# Changes to a minibinder against a bacterial RNA-binding S4 domain-containing protein

Target, an RNA-binding S4 domain-containing protein: MEKPRLDKWLWQARLFKTRVLAAREIRAGHVRVNGGRVKPSRSLEQDDLLAIRREGFIQQLRIVDYAARRGPPKEAAMLYEETKATETARLDAAARHKAGTARAPAPAGRPDKRQRRNIRRSLGKG

Starting binder: SREERNRRIEAVREDMAEAIRALRRVAKELEADPDDEEALKRLKRVLPLFQLIQESLQIILEEAQ

Predicted structure:
Amino acid sequence: MEKPRLDKWLWQARLFKTRVLAAREIRAGHVRVNGGRVKPSRSLEQDDLLAIRREGFIQQLRIVDYAARRGPPKEAAMLYEETKATETARLDAAARHKAGTARAPAPAGRPDKRQRRNIRRSLGKG
Amino acid sequence: SREERNRRIEAVREDMAEAIRALRRVAKELEADPDDEEALKRLKRVLPLFQLIQESLQIILEEAQ
């Protein structure tokens, strides 16, 4: 049973897009394990606590499992458990980004074609 | 916004309640067996867990200023 390196695990968990980026962020002190700075080669243990500096919040999570490979996002998310504070901060940050730069999304499903037609008709009324 | 801050505070409160339960569980285990190595490992992680909670609360307090 092999304990993974922190940089590889972070990449497998899809917490960073590349292993190189993960290693860089660890060396910069933006990833802490159990409250302390570590090297990218740090061997992780189950239940280790990570703090990852993000834009606008700190992502706090506990390691639940190891991965054999970098799987799809749903499987990657099963490797750790975020604190409630992290989950709330992350969702609020995503909502602020959507509200600040997003166009109103189309309503899910098919229930109100009127909304789409009103947009086109408003343009024609000009 | 006030709603966003209230949600974040409640989330921190929930994390704190869970951490307190984890501490109480470890305390019971160590009372039963002071040499329980698995309980001792869990105890070593309790302090960092409260440090994470403190950091979350600090961020909320700083944003309120």

All structures, and every verdict on whether a change strengthened, weakened or maintained binding, were computed rather than measured.

## 1. Position 56

The first candidate changed S to M at position 56, in the binder's second helix, where serine had hydrogen-bonded to target Q60. The modelled interface deteriorated, and the starting design remained the running best. Methionine reached target I58 and A85 but gave up the hydrogen bond, which suggested that extra nonpolar contact was a poor trade for a small, well-placed hydroxyl.

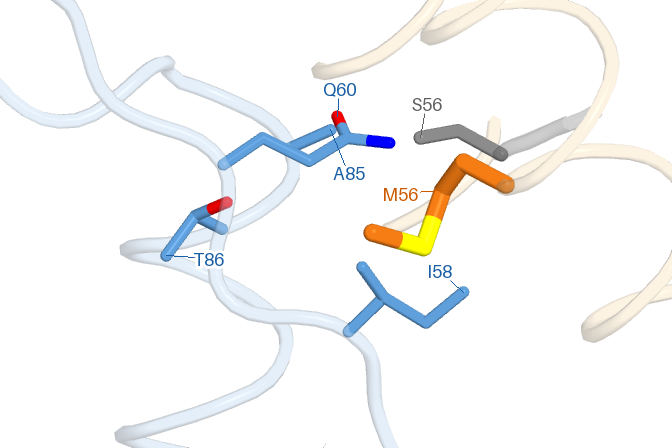
S to M at position 56, with the old side chain in gray, the new one in orange, and target I58, Q60, A85 and T86 in blue. Dashes in these pictures mark polar contacts in a single prediction; the text follows the consensus of the predictions, so the two can differ.

## 2. Positions 4, 7, 48 and 52

This candidate combined E to Y at position 4, R to S at 7, P to L at 48 and L to Q at 52. In the first helix, binder E4 and R7 had formed salt bridges with target R96 and D92, respectively. In the second, P48 had touched target N34, and L52 had met target L49 and Q60. The modelled interface deteriorated, and the set was dropped. The binder could not be placed reliably, perhaps because it lost charge pairs and a nonpolar leucine together.

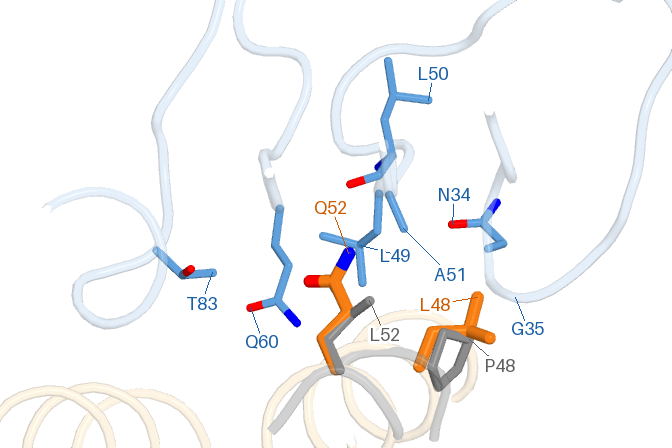
L to Q at 52 and P to L at 48, overlaid on the earlier pose near target N34, L49 and Q60.

## 3. Position 63

E to Q at position 63 neutralized a residue near the end of the binder's second helix that had made no lasting contact with the target. The modelled interface deteriorated sharply, so glutamate stayed. No dependable binding arrangement emerged, and the contacts offered no explanation.

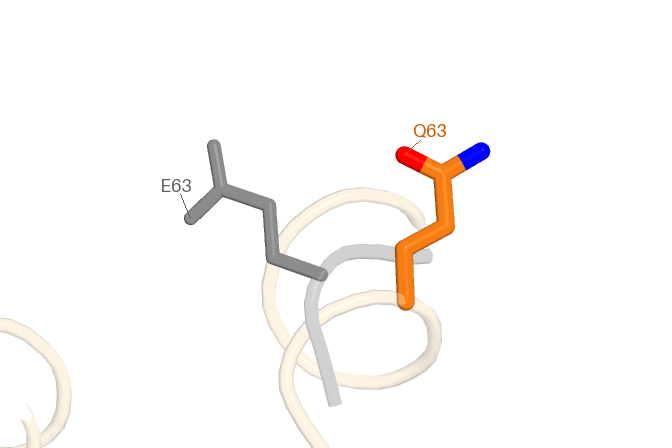
E to Q at 63, overlaid on the earlier pose, with no target residue near enough to draw.

## 4. Position 11

A to R at position 11 replaced a first-helix alanine that had rested against target K84. A large deterioration of the modelled interface followed, and the change was discarded. The binder's placement became uncertain. A long, positive side chain probably fitted poorly so close to the target helix and its lysine.

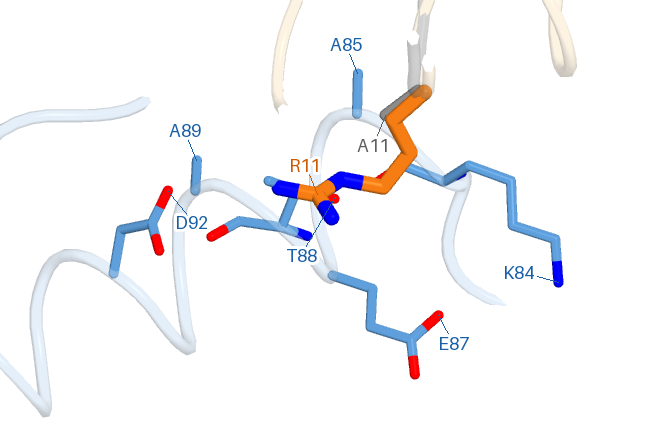
A to R at 11, overlaid on the earlier pose beside target K84, A85 and T88.

## 5. Position 49

The binder received L to I at position 49, where its leucine had touched the target's own L49. The modelled interface deteriorated, and leucine was retained. Isoleucine kept that contact, while binder A11 gained target T88 and binder E55 gained target I58, so the contacts did not account for the result.

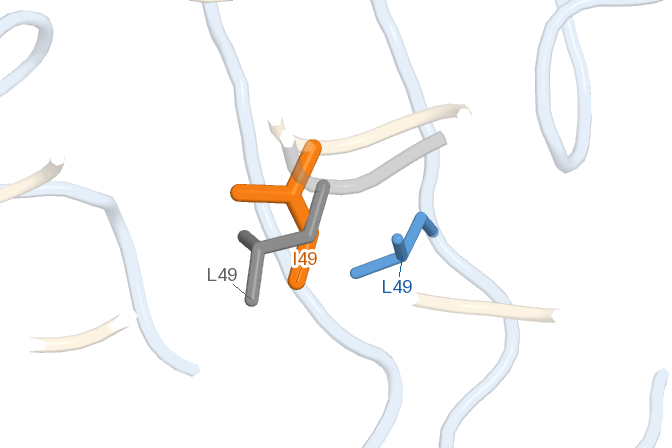
L to I at binder position 49, beside target L49.

## 6. Positions 8, 14, 15 and 56

The changes were R to L at position 8, E to M at 14, D to G at 15 and S to T at 56. Binder R8 had touched target T88, E14 target K84, and S56 target Q60. Binder D15 had lain against target T83 and hydrogen-bonded to the backbone of target K84 and A85. The modelled interface deteriorated severely, and nothing was kept. With no trustworthy placement to inspect, losing the aspartate's bonds was one plausible cause among several.

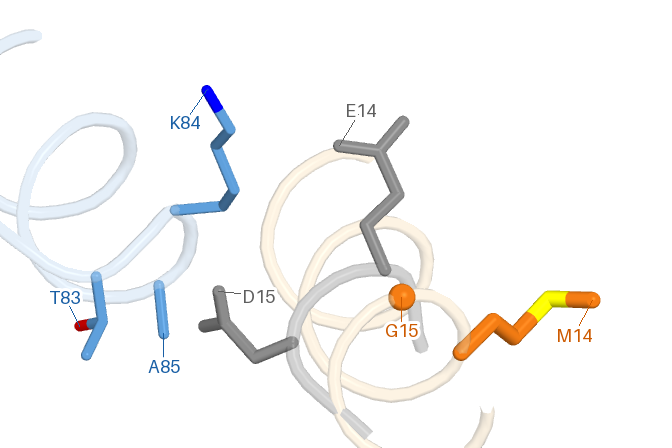
D to G at 15 and E to M at 14, overlaid on the earlier pose near target T83, K84 and A85.

## 7. Positions 4, 7, 11 and 15

Along the binder's first helix came E to R at position 4, R to E at 7, A to E at 11 and D to E at 15. The old residues had tracked the target helix from R96 and D92 back to K84 and A85. Again the modelled interface deteriorated greatly, and the running best stood. The complex was poorly defined. Binder E7 may have repelled target D92, and longer side chains at 11 and 15 may have fitted badly.

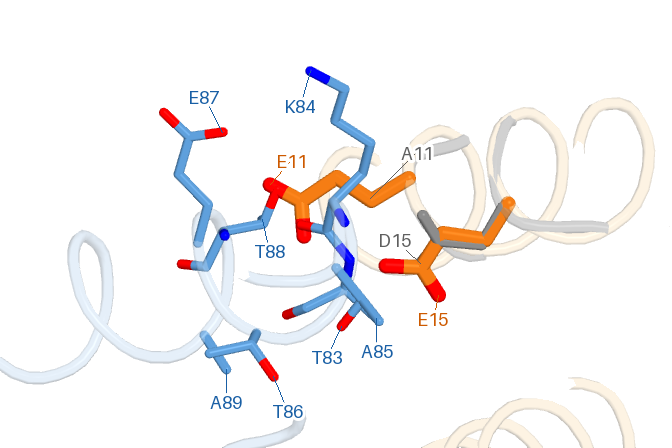
D to E at 15 and A to E at 11, overlaid on the earlier pose along target T83 to A89.

## 8. Position 48

P to I at position 48 replaced the second-helix proline that had touched target N34. The modelled interface improved, and this candidate became the running best. Isoleucine kept target N34 and added target L49, although binder L49 largely lost its hold on that leucine. The branched hydrocarbon probably covered this patch better, and removing proline may also have steadied the helix.

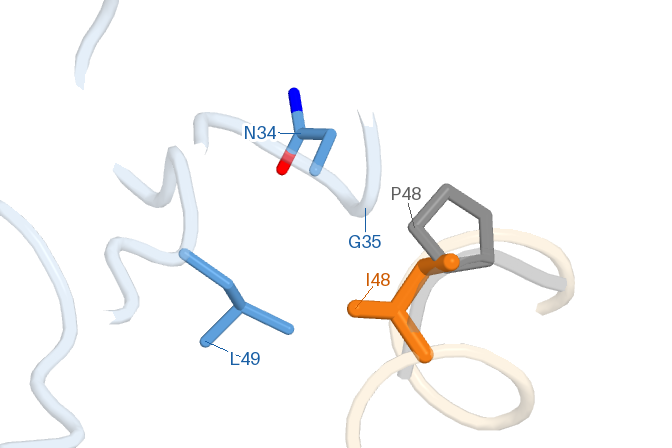
P to I at 48, with target N34, G35 and L49.

## 9. Positions 32, 45, 49 and 58

This candidate carried A to R at position 32, R to K at 45, L to R at 49 and Q to S at 58. Binder R45 had leaned on target D47, binder L49 had only grazed target L49 and T83, and the others had no regular partners. The modelled interface held about level, and the set was not adopted. Binder K45 touched target N34 and L49, bonded to the target D47 backbone and paired with target D48. Binder R49, however, sat near the positive target R62, and repulsion may have cancelled any gain.

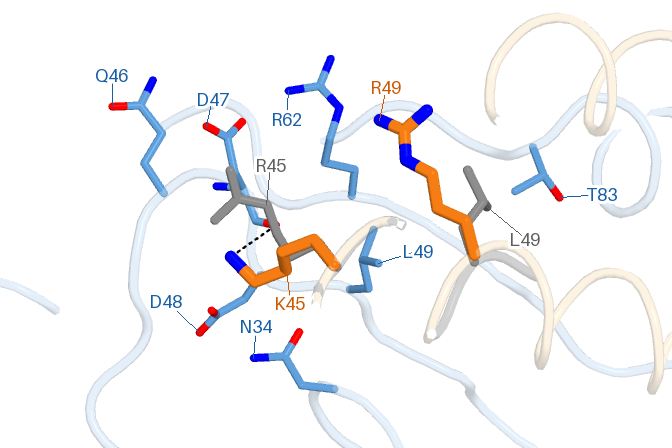
R to K at 45 and L to R at 49, with target N34, D47, D48, L49 and R62.

## 10. Positions 14, 15, 18 and 45

Next came E to R at position 14, D to P at 15, E to G at 18 and R to K at 45. The binder's acidic residues had gathered around target K84, with E18 forming a salt bridge, while R45 had touched target D47. The modelled interface deteriorated heavily, and the candidate was set aside. Its docking was unresolved. Removing negative charge near the lysine likely hurt, and proline and glycine both tend to destabilize helices.

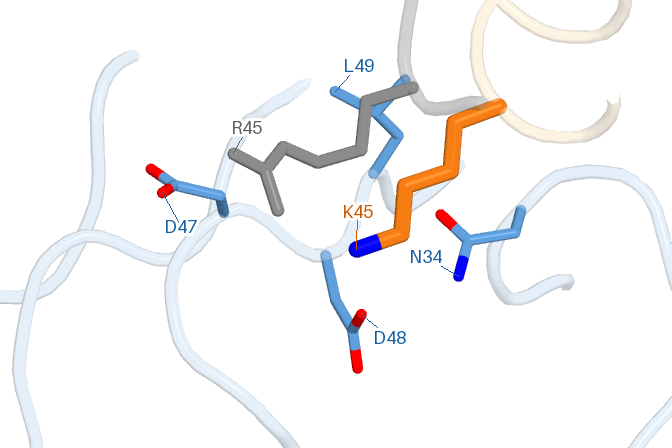
R to K at 45, with target N34, D47, D48 and L49.

## 11. Position 63

E to Q at position 63 was tried on the binder that now carried I48, in which glutamate had just brushed target G56. The modelled interface improved, and Q63 joined the running best. Glutamine hydrogen-bonded to the target G56 backbone, plausibly because its amide can donate a bond where a carboxylate cannot. Given candidate 3, the benefit apparently depended on the rest of the binder, perhaps on this helix end already lying within reach.

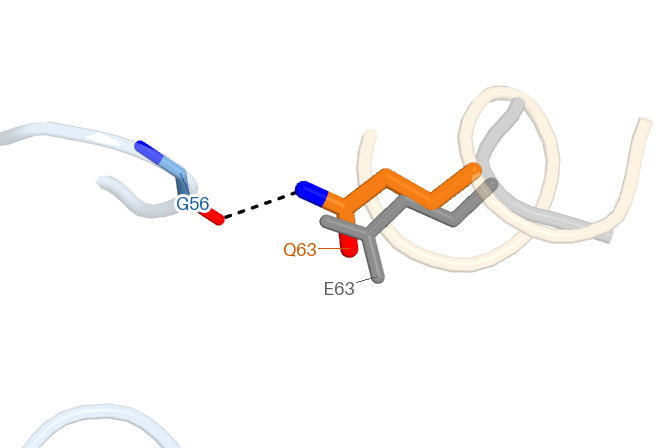
E to Q at 63, beside target G56.

## 12. Positions 11, 15, 41 and 55

The changes were A to R at position 11, D to E at 15, K to R at 41 and E to I at 55. Binder A11 and D15 had met target K84, K41 had no steady partner, and E55 had formed a salt bridge with target R32. The modelled interface deteriorated steeply, and none was carried forward. No reliable complex was predicted. Arginine at 11 had been damaging alone and was a likely contributor here.

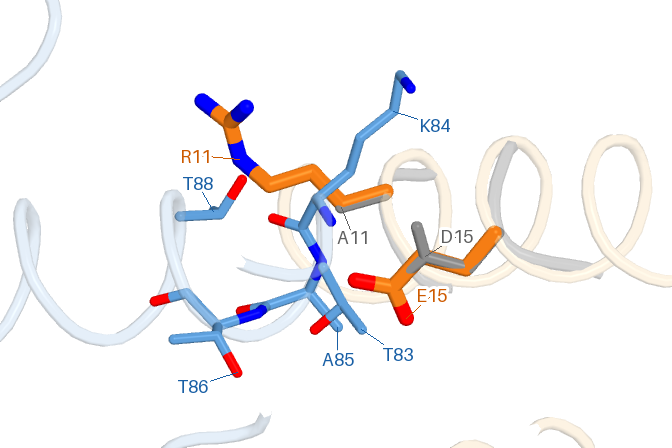
A to R at 11 and D to E at 15, overlaid on the earlier pose near target T83, K84, A85 and T88.

## 13. Positions 8, 14, 15 and 63

This candidate joined R to H at position 8, E to Q at 14, D to T at 15 and Q to E at 63. Binder R8 had touched target T88 and A89, and E14 target K84. Binder D15 had bonded to the target backbone at K84 and A85, and Q63 at G56. Deterioration of the modelled interface was severe, and the set was rejected. The binder's position was left in doubt, possibly because both backbone-bonding residues were replaced.

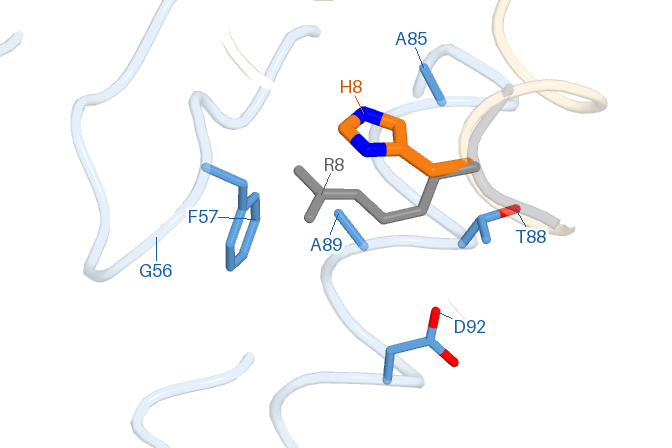
R to H at 8, overlaid on the earlier pose near target G56, F57, T88 and A89.

## 14. Positions 4, 9, 14 and 48

The binder took E to R at position 4, I to L at 9, E to Y at 14 and I to F at 48. Its E4 had sat by target D92 and paired with target R96, I9 had no consistent contact, E14 had touched target K84, and I48 target N34 and L49. The modelled interface improved, and all four changes entered the running best.

Binder F48 spread across target R32, N34, G35, L49 and A51. Binder Y14 lay against target K84, and R4 against target D92, though near the like-charged R96. Binder R45 gained target N34, binder L52 gained target A51 but lost its backbone bond to target Q60, and binder E18 lost its salt bridge. The ring's broad coverage was a plausible benefit, although no change was tested separately.

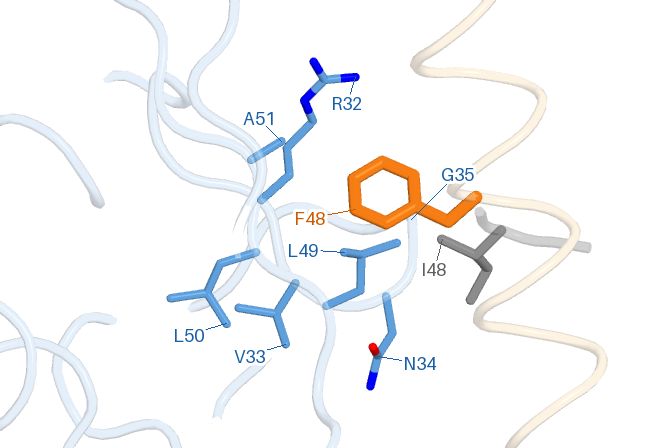
I to F at 48, with target R32, N34, G35, L49 and A51.

## 15. Position 48

F to H at position 48 put a smaller, polar ring where phenylalanine had covered the target from R32 across to L49 and A51. The modelled interface deteriorated greatly, so phenylalanine stayed. Histidine touched only target N34, bonding to its backbone, and binder E55 lost its salt bridge to target R32. A hydrogen bond seemed unable to replace broad nonpolar coverage.

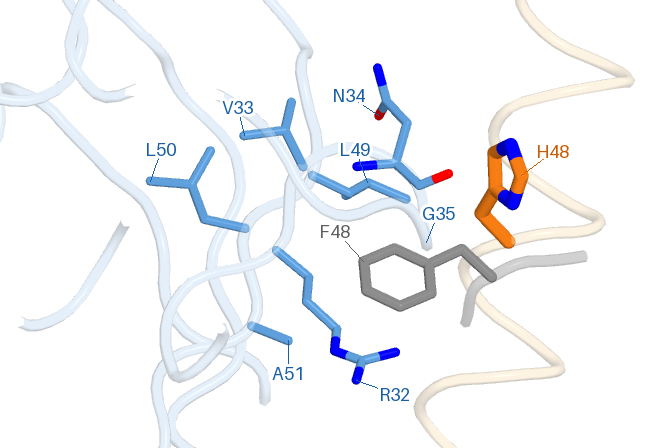
F to H at 48, with target R32, N34, G35, L49 and A51.

## 16. Position 52

L to A at position 52 shortened a second-helix side chain that had nestled against target L49, A51 and Q60. The result was a major deterioration of the modelled interface, and leucine was kept. Alanine reached only target Q60, and binder R8 lost a bond to the target G56 backbone. Leucine's bulk was probably needed to fill the space over the target's strands.

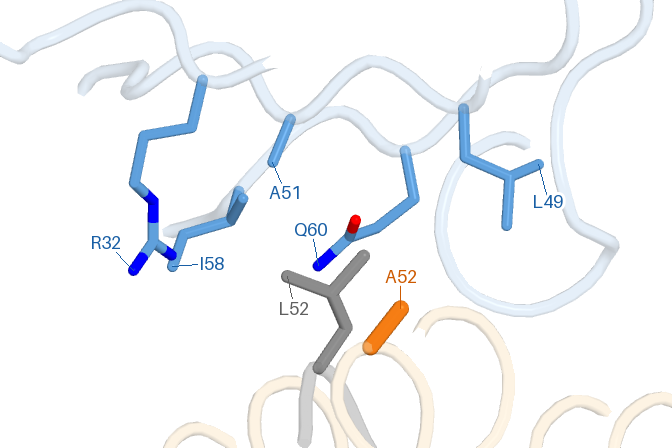
L to A at 52, with target L49, A51 and Q60.

## 17. Position 11

A to L at position 11 enlarged a binder residue that had touched target K84 and T88. The modelled interface deteriorated sharply, and alanine remained. Leucine added target A85, but binder D15 lost target T83 and its bond to the K84 backbone, while binder R4 lost target D92. As with arginine, extra bulk here may have wedged the helices apart.

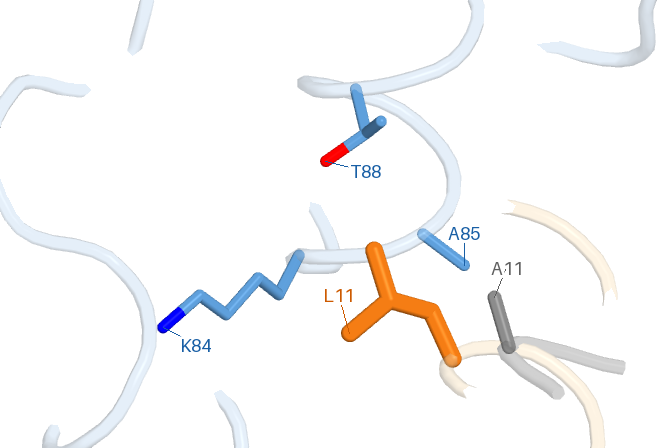
A to L at 11, with target K84, A85 and T88.

## 18. Positions 15, 18, 25 and 52

This candidate combined D to E at position 15, E to K at 18, R to Q at 25 and L to M at 52. Binder D15 had held the target K84 and A85 backbone, E18 had no stable partner, R25 had skimmed target G124, and L52 had met target L49, A51 and Q60. The modelled interface deteriorated badly, and the running best was unchanged. No credible placement emerged. Glutamate may have been too long for the aspartate's bonds, but the other changes could have contributed.

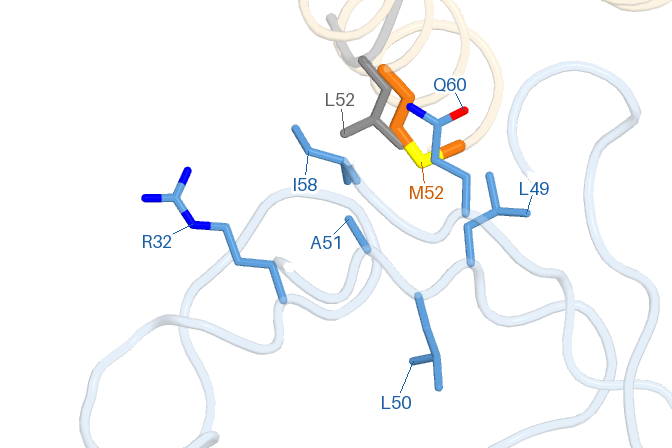
L to M at 52, with target L49, A51 and Q60.

## 19. Position 48

F to R at position 48 exchanged the ring over target R32, N34, G35, L49 and A51 for a flexible, charged chain. The modelled interface deteriorated by a wide margin, and the change was dropped. The binder shifted, with arginine touching only target N34 and L49 and bonding to the N34 backbone. Binder R45 gained a salt bridge with target D47 but lost its bond to that residue's backbone. Again, polar contacts appeared to be a poor substitute for the ring.

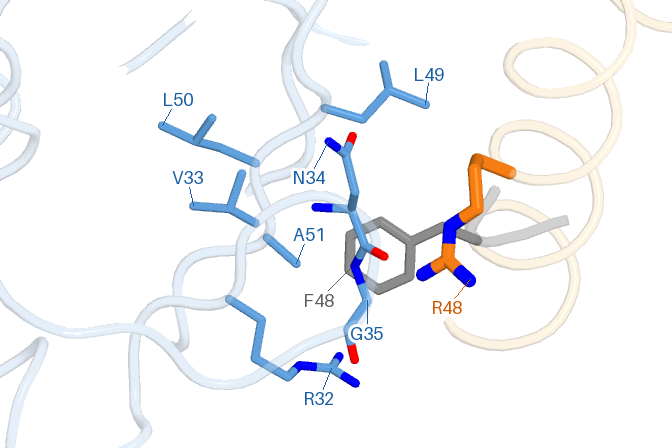
F to R at 48, with target R32, N34, G35, L49 and A51.

## The overall best and what the predictions favored

Candidate 14 was the overall best, with a modelled interface greatly improved over the start. It carried E to R at position 4, I to L at 9, E to Y at 14, P to F at 48 and E to Q at 63.

Final binder: SRERRNRRLEAVRYDMAEAIRALRRVAKELEADPDDEEALKRLKRVLFLFQLIQESLQIILEQAQ

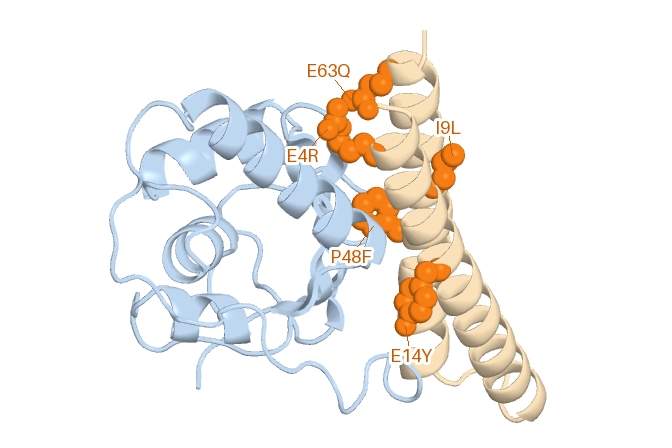
The whole final complex, with the target in pale blue, the binder in pale orange and side chains that differ from the start as orange spheres.

On the binder's second helix, the predictions favored substantial nonpolar side chains over target L49 and A51: phenylalanine at 48 and leucine at 52. They also favored serine at 56 for bonding to target Q60 and, once proline 48 had been replaced, glutamine at 63 for the target G56 backbone. Binder R45 by target D47, E55 paired with target R32, and I59 against target F57 and I58 completed this face, though none was changed alone.

On the first helix, the predictions favored a small alanine at 11 and aspartate at 15, where a carboxylate could accept backbone hydrogen bonds at the start of the target helix. Every candidate lacking D15 fared far worse, though always with other changes present. Binder R7 supplied a salt bridge to target D92, while positions 4 and 14 could accommodate quite different side chains.

The predictions disfavored bulk at binder position 11, polar or charged residues at 48, isoleucine at 49, shortening at 52 and methionine at 56, even when those changes brought new contacts.